Researcher: The target is a bacterial type II toxin-antitoxin system VapC family toxin: MGMNIVLDTNAVLYFLAGRLVDPLPLADYYISVITEIELLSYPLLNKDEETEIIAFLNDVTVLDLTKDVKKSAIYFRRHYRLKLPDALIVATAYSLKATLFTNDIKLLNIAELQVQGLVLKVES

The starting minibinder is: DEELEEELEELADRLVEALKTRDLAEYAEAFRRFVEVARRLEERRGGSGRAHRLQYRYFLRRFRELLSQ

This is the structural model for those sequences.
């Protein structure tokens, strides 16, 4: 039986850049459609970067916004004063009962969610 | 299948240890086995099992780094 883990957008970027000190654990990985949009809409994205993102998207499950996710996002945005993308990502993890991987201190302090930081390499 | 998942976790530990000791021969052997076991796990899950894919990407990247030194 595997864990369910949601990665926030920066966690995906750290992983793709090779910045993680440790391998990610064996688990089922998910991202919000918000993260997919953020990754693919990055300004000046070159073809090599886009190819890498598309390949990564094939290795995770991208979750759409459901009514339950939207309700939860409203709560998290108000209660924790989150930016909208963060609120939607948090709500996605909450709805799935997944662990959220993030280095954002605001998100790490969310009591309703299992949240875990990532250890990053020092300048490489 | 839990047996294959346990084997993958053991192989991941071997890979991490080989990386720490910079033991290229052990890394290559463990990585070859990791790929084989991951393929079997994916077949058992009907091609939808992706639990190992981010580990594979990580270890492949580290293998390339190790080979370039």
């Amino acid at each position: 039986m595997g864990m369910n883990i949601v990665l926030d957008t920066n966690a995906v970027l750290y992983f793709l850049a090779g910045r993680l000190v440790d391998p990610l654990p064996l688990a089922d990985y998910y991202i919000s459609v918000i993260t997919e949009i953020e990754l693919l809409s990055y300004p000046l994205l070159n073809k090599d970067e886009e190819t890498e993102i598309i390949a990564f998207l094939n290795d995770v499950t991208v979750l759409d916004l459901t009514k339950d996710v939207k309700k939860s996002a409203i709560y998290f945005r108000r209660h924790y004063r989150l930016k909208l993308p963060d609120a939607l990502i948090v709500a996605t993890a909450y709805s799935l009962k997944a662990t959220l991987f993030t280095n954002d201190i605001k998100l790490l302090n969310i009591a309703e969610l299992q949240v875990q930081g990532l250890v990053l390499k020092v300048e490489s | 299948d839990e047996e294959l998942e346990e084997e993958l976790e053991e192989l991941a530990d071997r890979l991490v240890e080989a990386l720490k000791t910079r033991d290229l021969a052990e890394y290559a052997e463990a990585f070859r086995r990791f790929v084989e076991v991951a393929r079997r796990l994916e077949e058992r899950r009907g091609g939808s099992g992706r639990a190992h894919r981010l580990q594979y990407r990580y270890f492949l990247r580290r293998f390339r780094e190790l080979l370039s030194q």

Modeller: All structures and binding changes here are computed, and none is confirmed by measurement.

Researcher: Binder Gln55, in helix 3, hydrogen-bonds to the target's Leu24 backbone and rests on Pro25 and Leu26. Would Gln55→Trp beat the starting design?

Modeller: Probably not; it is predicted to fall far short. No reliable bound structure emerges, perhaps because the bulky ring cannot fit against this target loop.

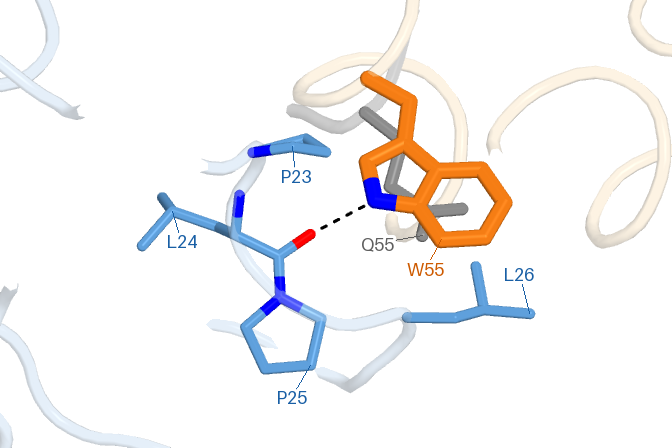
Gln55→Trp beside target Pro23 to Leu26, with the old side chain gray, the new one orange and target residues blue. The close-ups each come from a single predicted structure, whose polar contacts are dashed; the text goes by what most predictions agree on, which may be fewer bonds.

Researcher: In helix 3, Ala51 touches target Leu26 and Ala27, pairing backbones with the latter, while Arg53 salt-bridges to target Asp59. What does Ala51→Tyr + Arg53→Asn do to the complex?

Modeller: It is predicted to weaken it. Tyr51 trades the Ala27 bond for one to Leu24, Asn53 hardly reaches Asp59, and helix 1 contacts shift. Either mutation could be responsible.

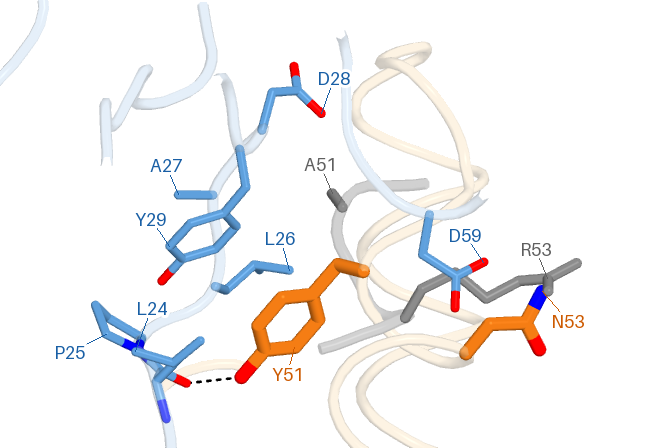
Ala51→Tyr + Arg53→Asn with target Leu24 to Tyr29 and Asp59.

Researcher: Is Gln55→Met, replacing the amide that bonds to target Leu24, a predicted improvement?

Modeller: No, roughly equal. Methionine loses the hydrogen bond but still lies on Pro25 and Leu26, suggesting that a flexible chain's packing can suffice.

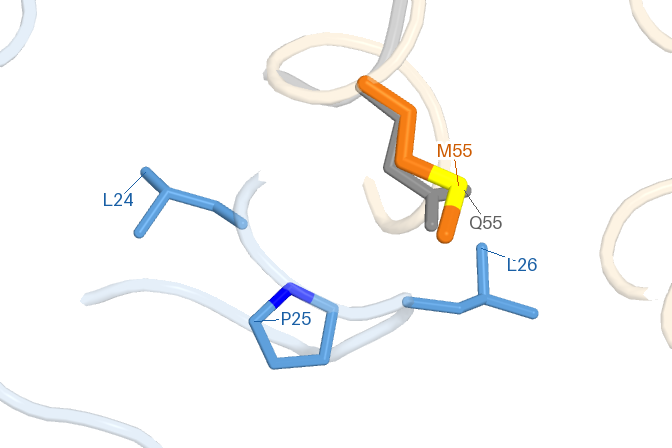
Gln55→Met with target Leu24, Pro25 and Leu26.

Researcher: Loop residue Arg50 bonds to the target's Asn58 and Val60 backbones and touches Asp59. In helix 3, His52 grazes target Leu26 and Arg62 sits near target Lys121. Would Arg50→Lys + His52→Ser + Arg62→Glu bind better?

Modeller: Most likely, yes, and this becomes the parent sequence. Lys50 and Ser52 keep the old contacts, while Glu62 replaces a like-charge pairing with a salt bridge to Lys121. That plausibly helps, though no variant isolates it.

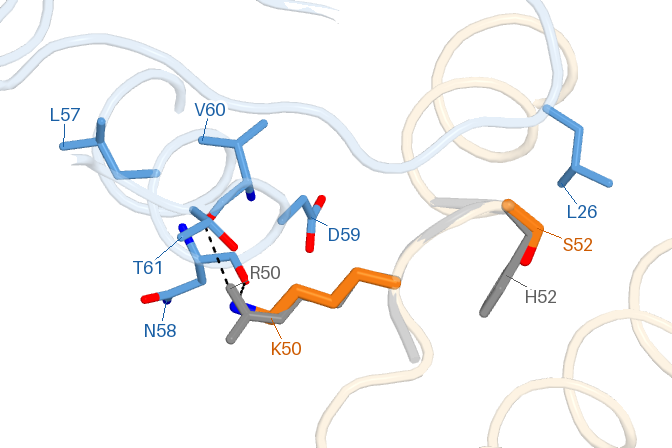
Arg50→Lys + His52→Ser with target Leu26, Asn58, Asp59 and Val60.

Researcher: Leu54, in helix 3, nestles among target Phe15, Leu24, Tyr29, Phe56 and Val60, and Gln55 holds the Leu24 loop. What does Leu54→Phe + Gln55→Leu do?

Modeller: It greatly weakens predicted binding, leaving no dependable arrangement. Phenylalanine may overfill the hydrophobic pocket, or branched leucine may suit the loop poorly.

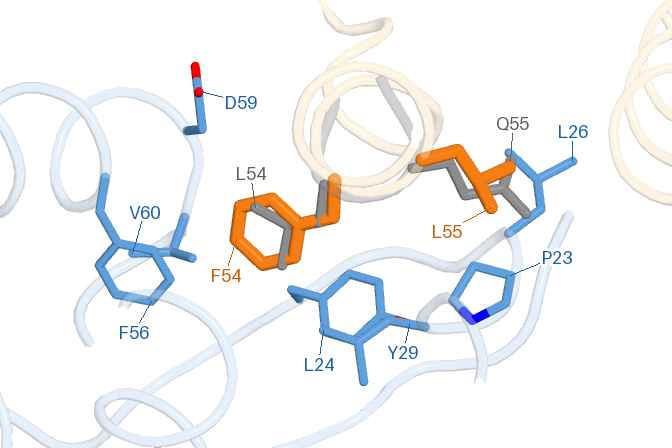
Leu54→Phe + Gln55→Leu with target Leu24, Leu26, Tyr29, Phe56 and Val60.

Researcher: Glu5, in helix 1, bonds to the target's Met1 backbone and touches Leu26, which Ser52 skims. Leu54 fills the pocket. Is Glu5→Leu + Ser52→Gln + Leu54→Arg an improvement?

Modeller: No, a large predicted step backward, without a trustworthy complex. Burying arginine's charge among hydrophobic residues is the likeliest cause, though the other mutations may contribute.

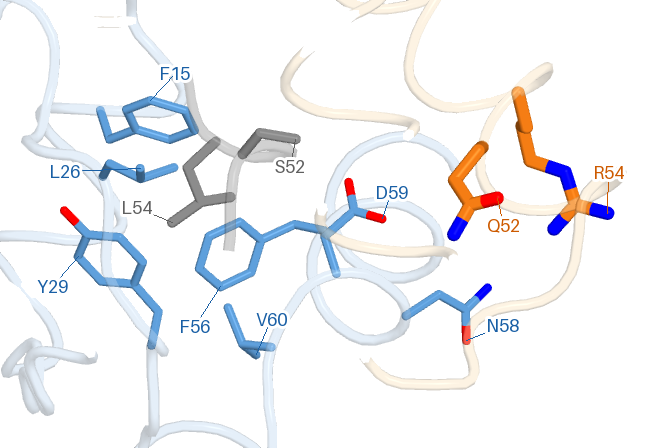
Leu54→Arg + Ser52→Gln laid onto the parent's pose, with target Phe15, Leu26, Tyr29, Phe56 and Val60.

Researcher: Ala51 touches target Leu26 and pairs backbones with Ala27. If Ala51→Lys were built, would it beat the parent sequence?

Modeller: It is expected to, and it becomes the new parent. Lys51 retains the backbone bond and lies along Leu26, Ala27 and Asp28. The longer chain probably adds packing, and its charge may suit Asp28, though no salt bridge appears.

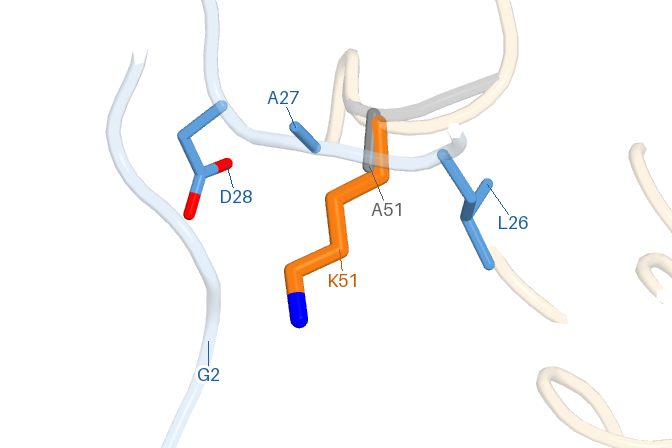
Ala51→Lys with target Leu26, Ala27 and Asp28.

Researcher: Further along helix 3 from pocket-bound Leu54 and loop-bound Gln55, Arg61 bonds to the target's Leu16 and Ala17 backbones and touches Gly18. How does Leu54→Glu + Gln55→Glu + Arg61→Lys affect binding?

Modeller: It is predicted to be much weaker, with no convincing placement. A buried carboxylate at 54 is probably costly, and glutamate at 55 cannot donate glutamine's hydrogen bond. Lysine's share is unclear.

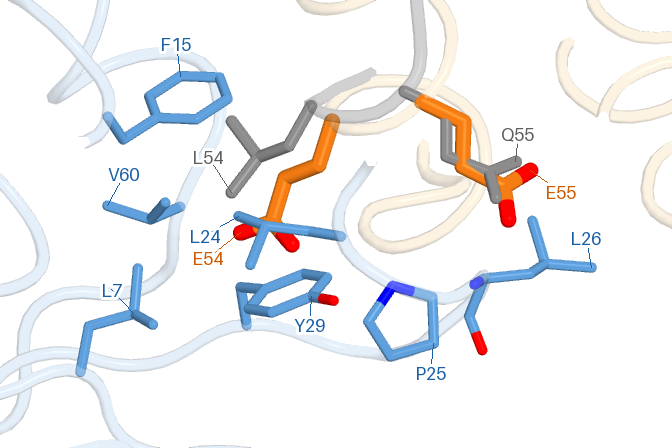
Leu54→Glu + Gln55→Glu laid onto the parent's pose, with target Phe15, Leu24, Leu26, Tyr29 and Val60.

Researcher: Glu2, in helix 1, and Arg44, in a loop, make no lasting target contact. Does Glu2→Arg + Arg44→Ala improve on the parent sequence?

Modeller: Yes, a predicted improvement, and both mutations carry forward. Neither new residue engages the target, so contacts don't explain the gain.

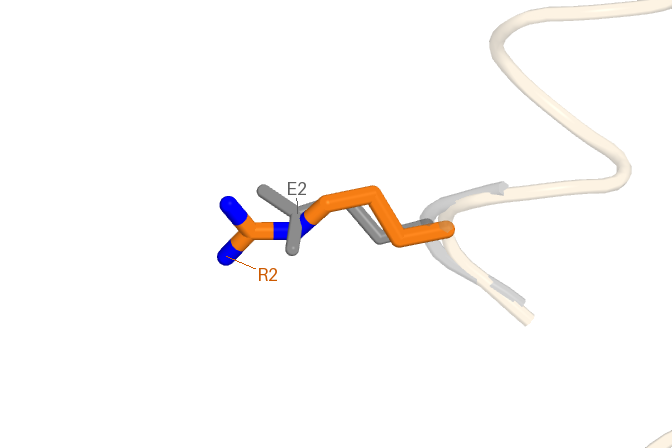
Glu2→Arg, with no target residue close enough to draw.

Researcher: Asp1 at the terminus, Arg45 in a loop and Ser68 in helix 3 also lack steady target contacts. Would Asp1→Leu + Arg45→Glu + Ser68→Ala outperform the parent?

Modeller: Probably not; predicted binding is far poorer. The replacements also stay off the target, leaving the cause unclear.

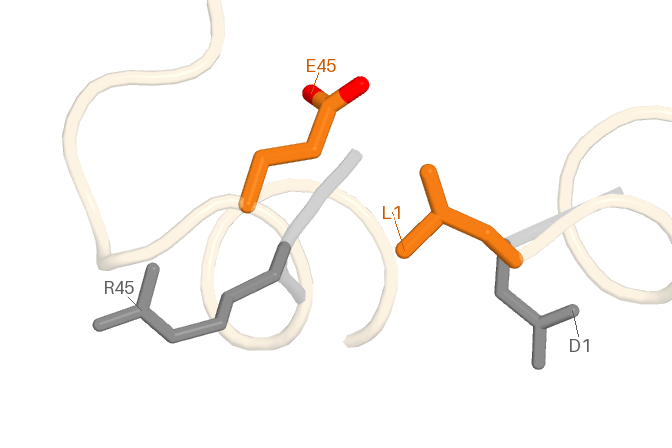
Arg45→Glu + Asp1→Leu, with no target residue within drawing range.

Researcher: What does Asp1→Leu + Gln55→Met do, changing that free terminus and the hydrogen-bond partner of target Leu24?

Modeller: It weakens the modelled complex. Met55 again keeps its packing without the bond. Since that mutation alone was neutral in an earlier parent, suspicion falls on Leu1, though it makes no steady contact.

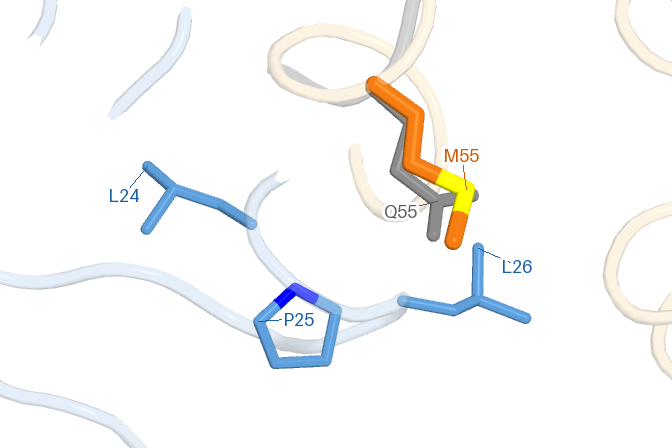
Gln55→Met beside target Leu24, Pro25 and Leu26.

Researcher: Lys51 lies along target Leu26 to Asp28, Leu54 occupies the pocket, and Glu62 pairs with target Lys121. Is Lys51→Tyr + Leu54→Trp + Glu62→Gln a step forward?

Modeller: No, it is predicted to be far worse, with no credible binding mode. Tryptophan may be too large, and glutamine cannot form the salt bridge, but their effects are not separable from tyrosine's.

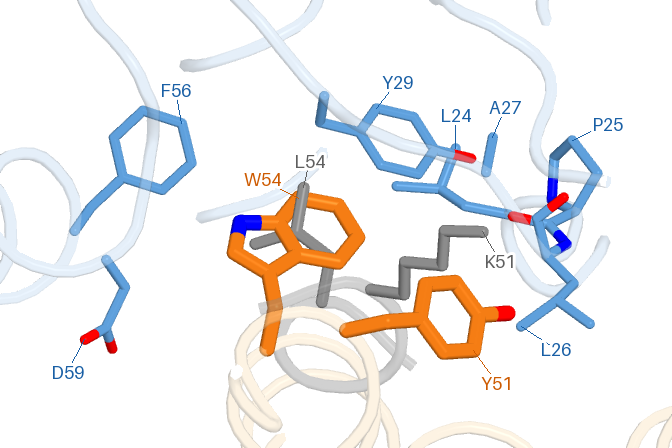
Leu54→Trp + Lys51→Tyr with target Leu24, Leu26, Ala27, Tyr29 and Phe56.

Researcher: Would Asp1→Leu + Arg45→Glu, at two noncontacting positions, beat the parent sequence?

Modeller: Probably not; it falls far short in the predictions, so the earlier loss did not require Ser68→Ala. Again, neither residue engages the target. An effect on the binder's own fold or charge is possible.

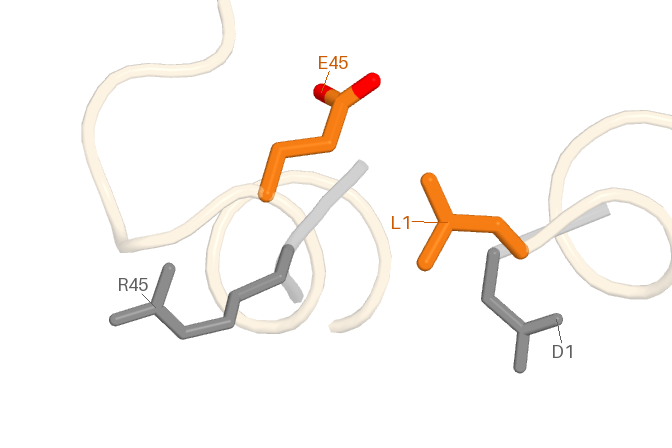
Arg45→Glu + Asp1→Leu, with no target residue near enough to show.

Researcher: Glu5 touches target Leu26, Arg53 pairs with target Asp59, and Arg61 holds the target's Leu16 and Ala17 backbones. What does Glu5→Gly + Arg53→Gln + Arg61→Gly do?

Modeller: It sharply weakens the predicted complex, whose geometry becomes uncertain. Both arginine anchors are removed, and the glycines may also loosen the helices.

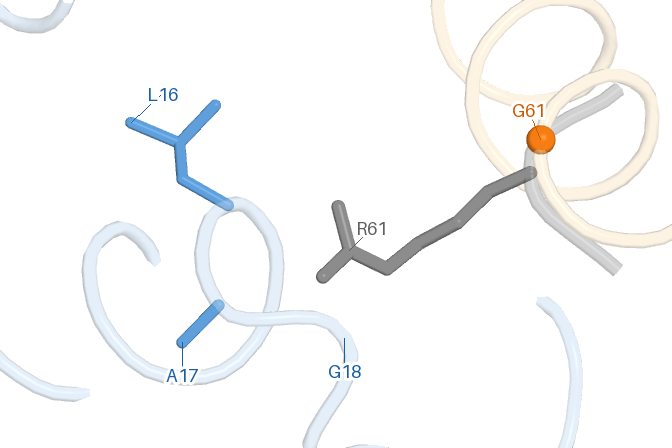
Arg61→Gly laid onto the parent's pose, with target Leu16, Ala17 and Gly18.

Researcher: Ser48, in a loop, has no steady contact, Phe59 in helix 3 rests on target Pro23, and Arg61 bonds to target backbone. Is Ser48→Glu + Phe59→Met + Arg61→Ala an improvement?

Modeller: No, a major predicted setback, without a reliable docking. Alanine cannot supply arginine's hydrogen bonds, and losing an aromatic ring against proline may compound that.

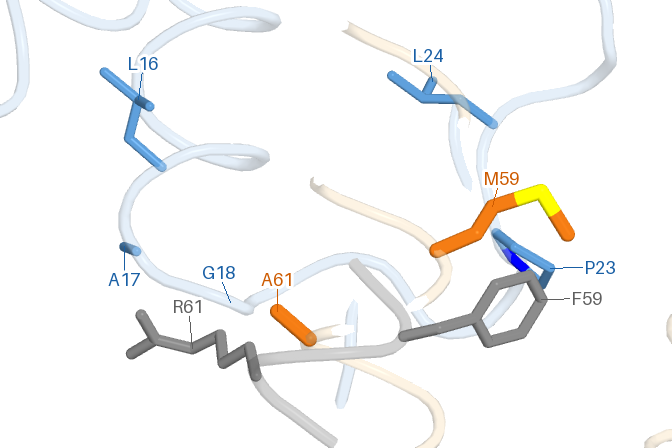
Arg61→Ala + Phe59→Met with target Leu16, Ala17, Gly18 and Pro23.

Researcher: Lys51 reaches target Asp28, and Arg61 reaches target Leu16 to Gly18. Would Lys51→Leu + Arg61→His bind better than the parent?

Modeller: Probably not; it is computed to be much worse. Leu51 keeps Leu26 and Ala27 but loses Asp28, while His61 loses both hydrogen bonds and only brushes Gly18. Both may be too short.

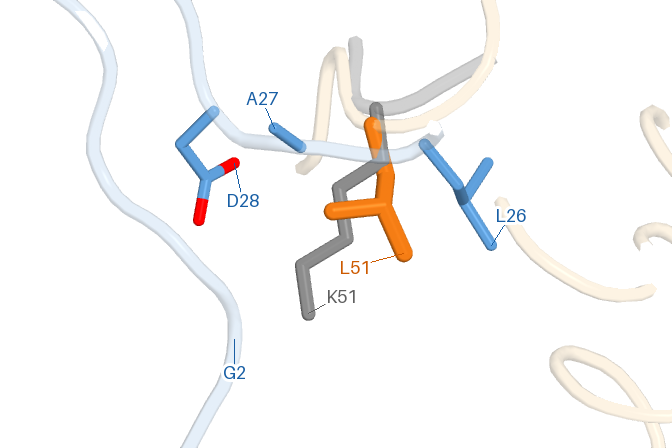
Lys51→Leu with target Leu26, Ala27 and Asp28.

Researcher: Arg53 and Glu62 form salt bridges with target Asp59 and Lys121, respectively. What does Arg53→Tyr + Glu62→Ala do?

Modeller: It greatly weakens predicted binding, and no well-defined complex remains. Removing both charge pairs is a plausible reason.

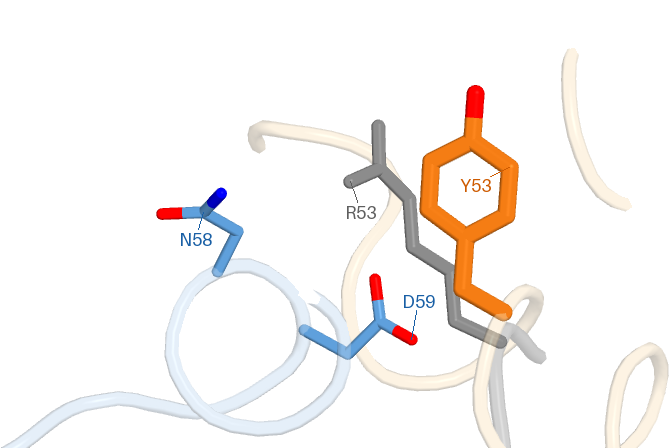
Arg53→Tyr with target Asn58 and Asp59.

Researcher: Which design comes out best, then?

Modeller: The one carrying Glu2→Arg + Arg44→Ala + Arg50→Lys + Ala51→Lys + His52→Ser + Arg62→Glu. It is predicted to bind far better than the start, with a confidently modelled interface: DRELEEELEELADRLVEALKTRDLAEYAEAFRRFVEVARRLEEARGGSGKKSRLQYRYFLREFRELLSQ

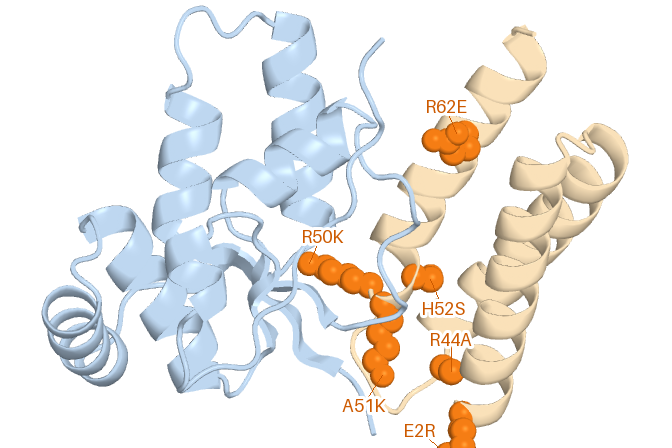
The final complex, with the target pale blue, the binder pale orange and side chains differing from the start as orange spheres.

Researcher: What does this target want from a binder?

Modeller: The predictions favor an interface built on helix 3, with leucine at 54 in the hydrophobic pocket. Position 55 takes glutamine or methionine against target Pro25 and Leu26, and lysine suits 51, reaching target Asp28. Binder Val16, Tyr58 and Phe59 cover target Pro23.

Around that core, they favor Arg53 and Arg57 against target Asp59, Glu62 against target Lys121, and long hydrogen-bond donors, Lys50 and Arg61, for exposed target backbone. Most of these preferences come from combined mutations or unchanged contacts, so they are tentative.

The predictions argue against aromatic or charged residues at 54, tryptophan at 55, shortening Arg61 and removing the salt bridges. Distant positions also need care: every variant with leucine at position 1 is predicted to bind worse.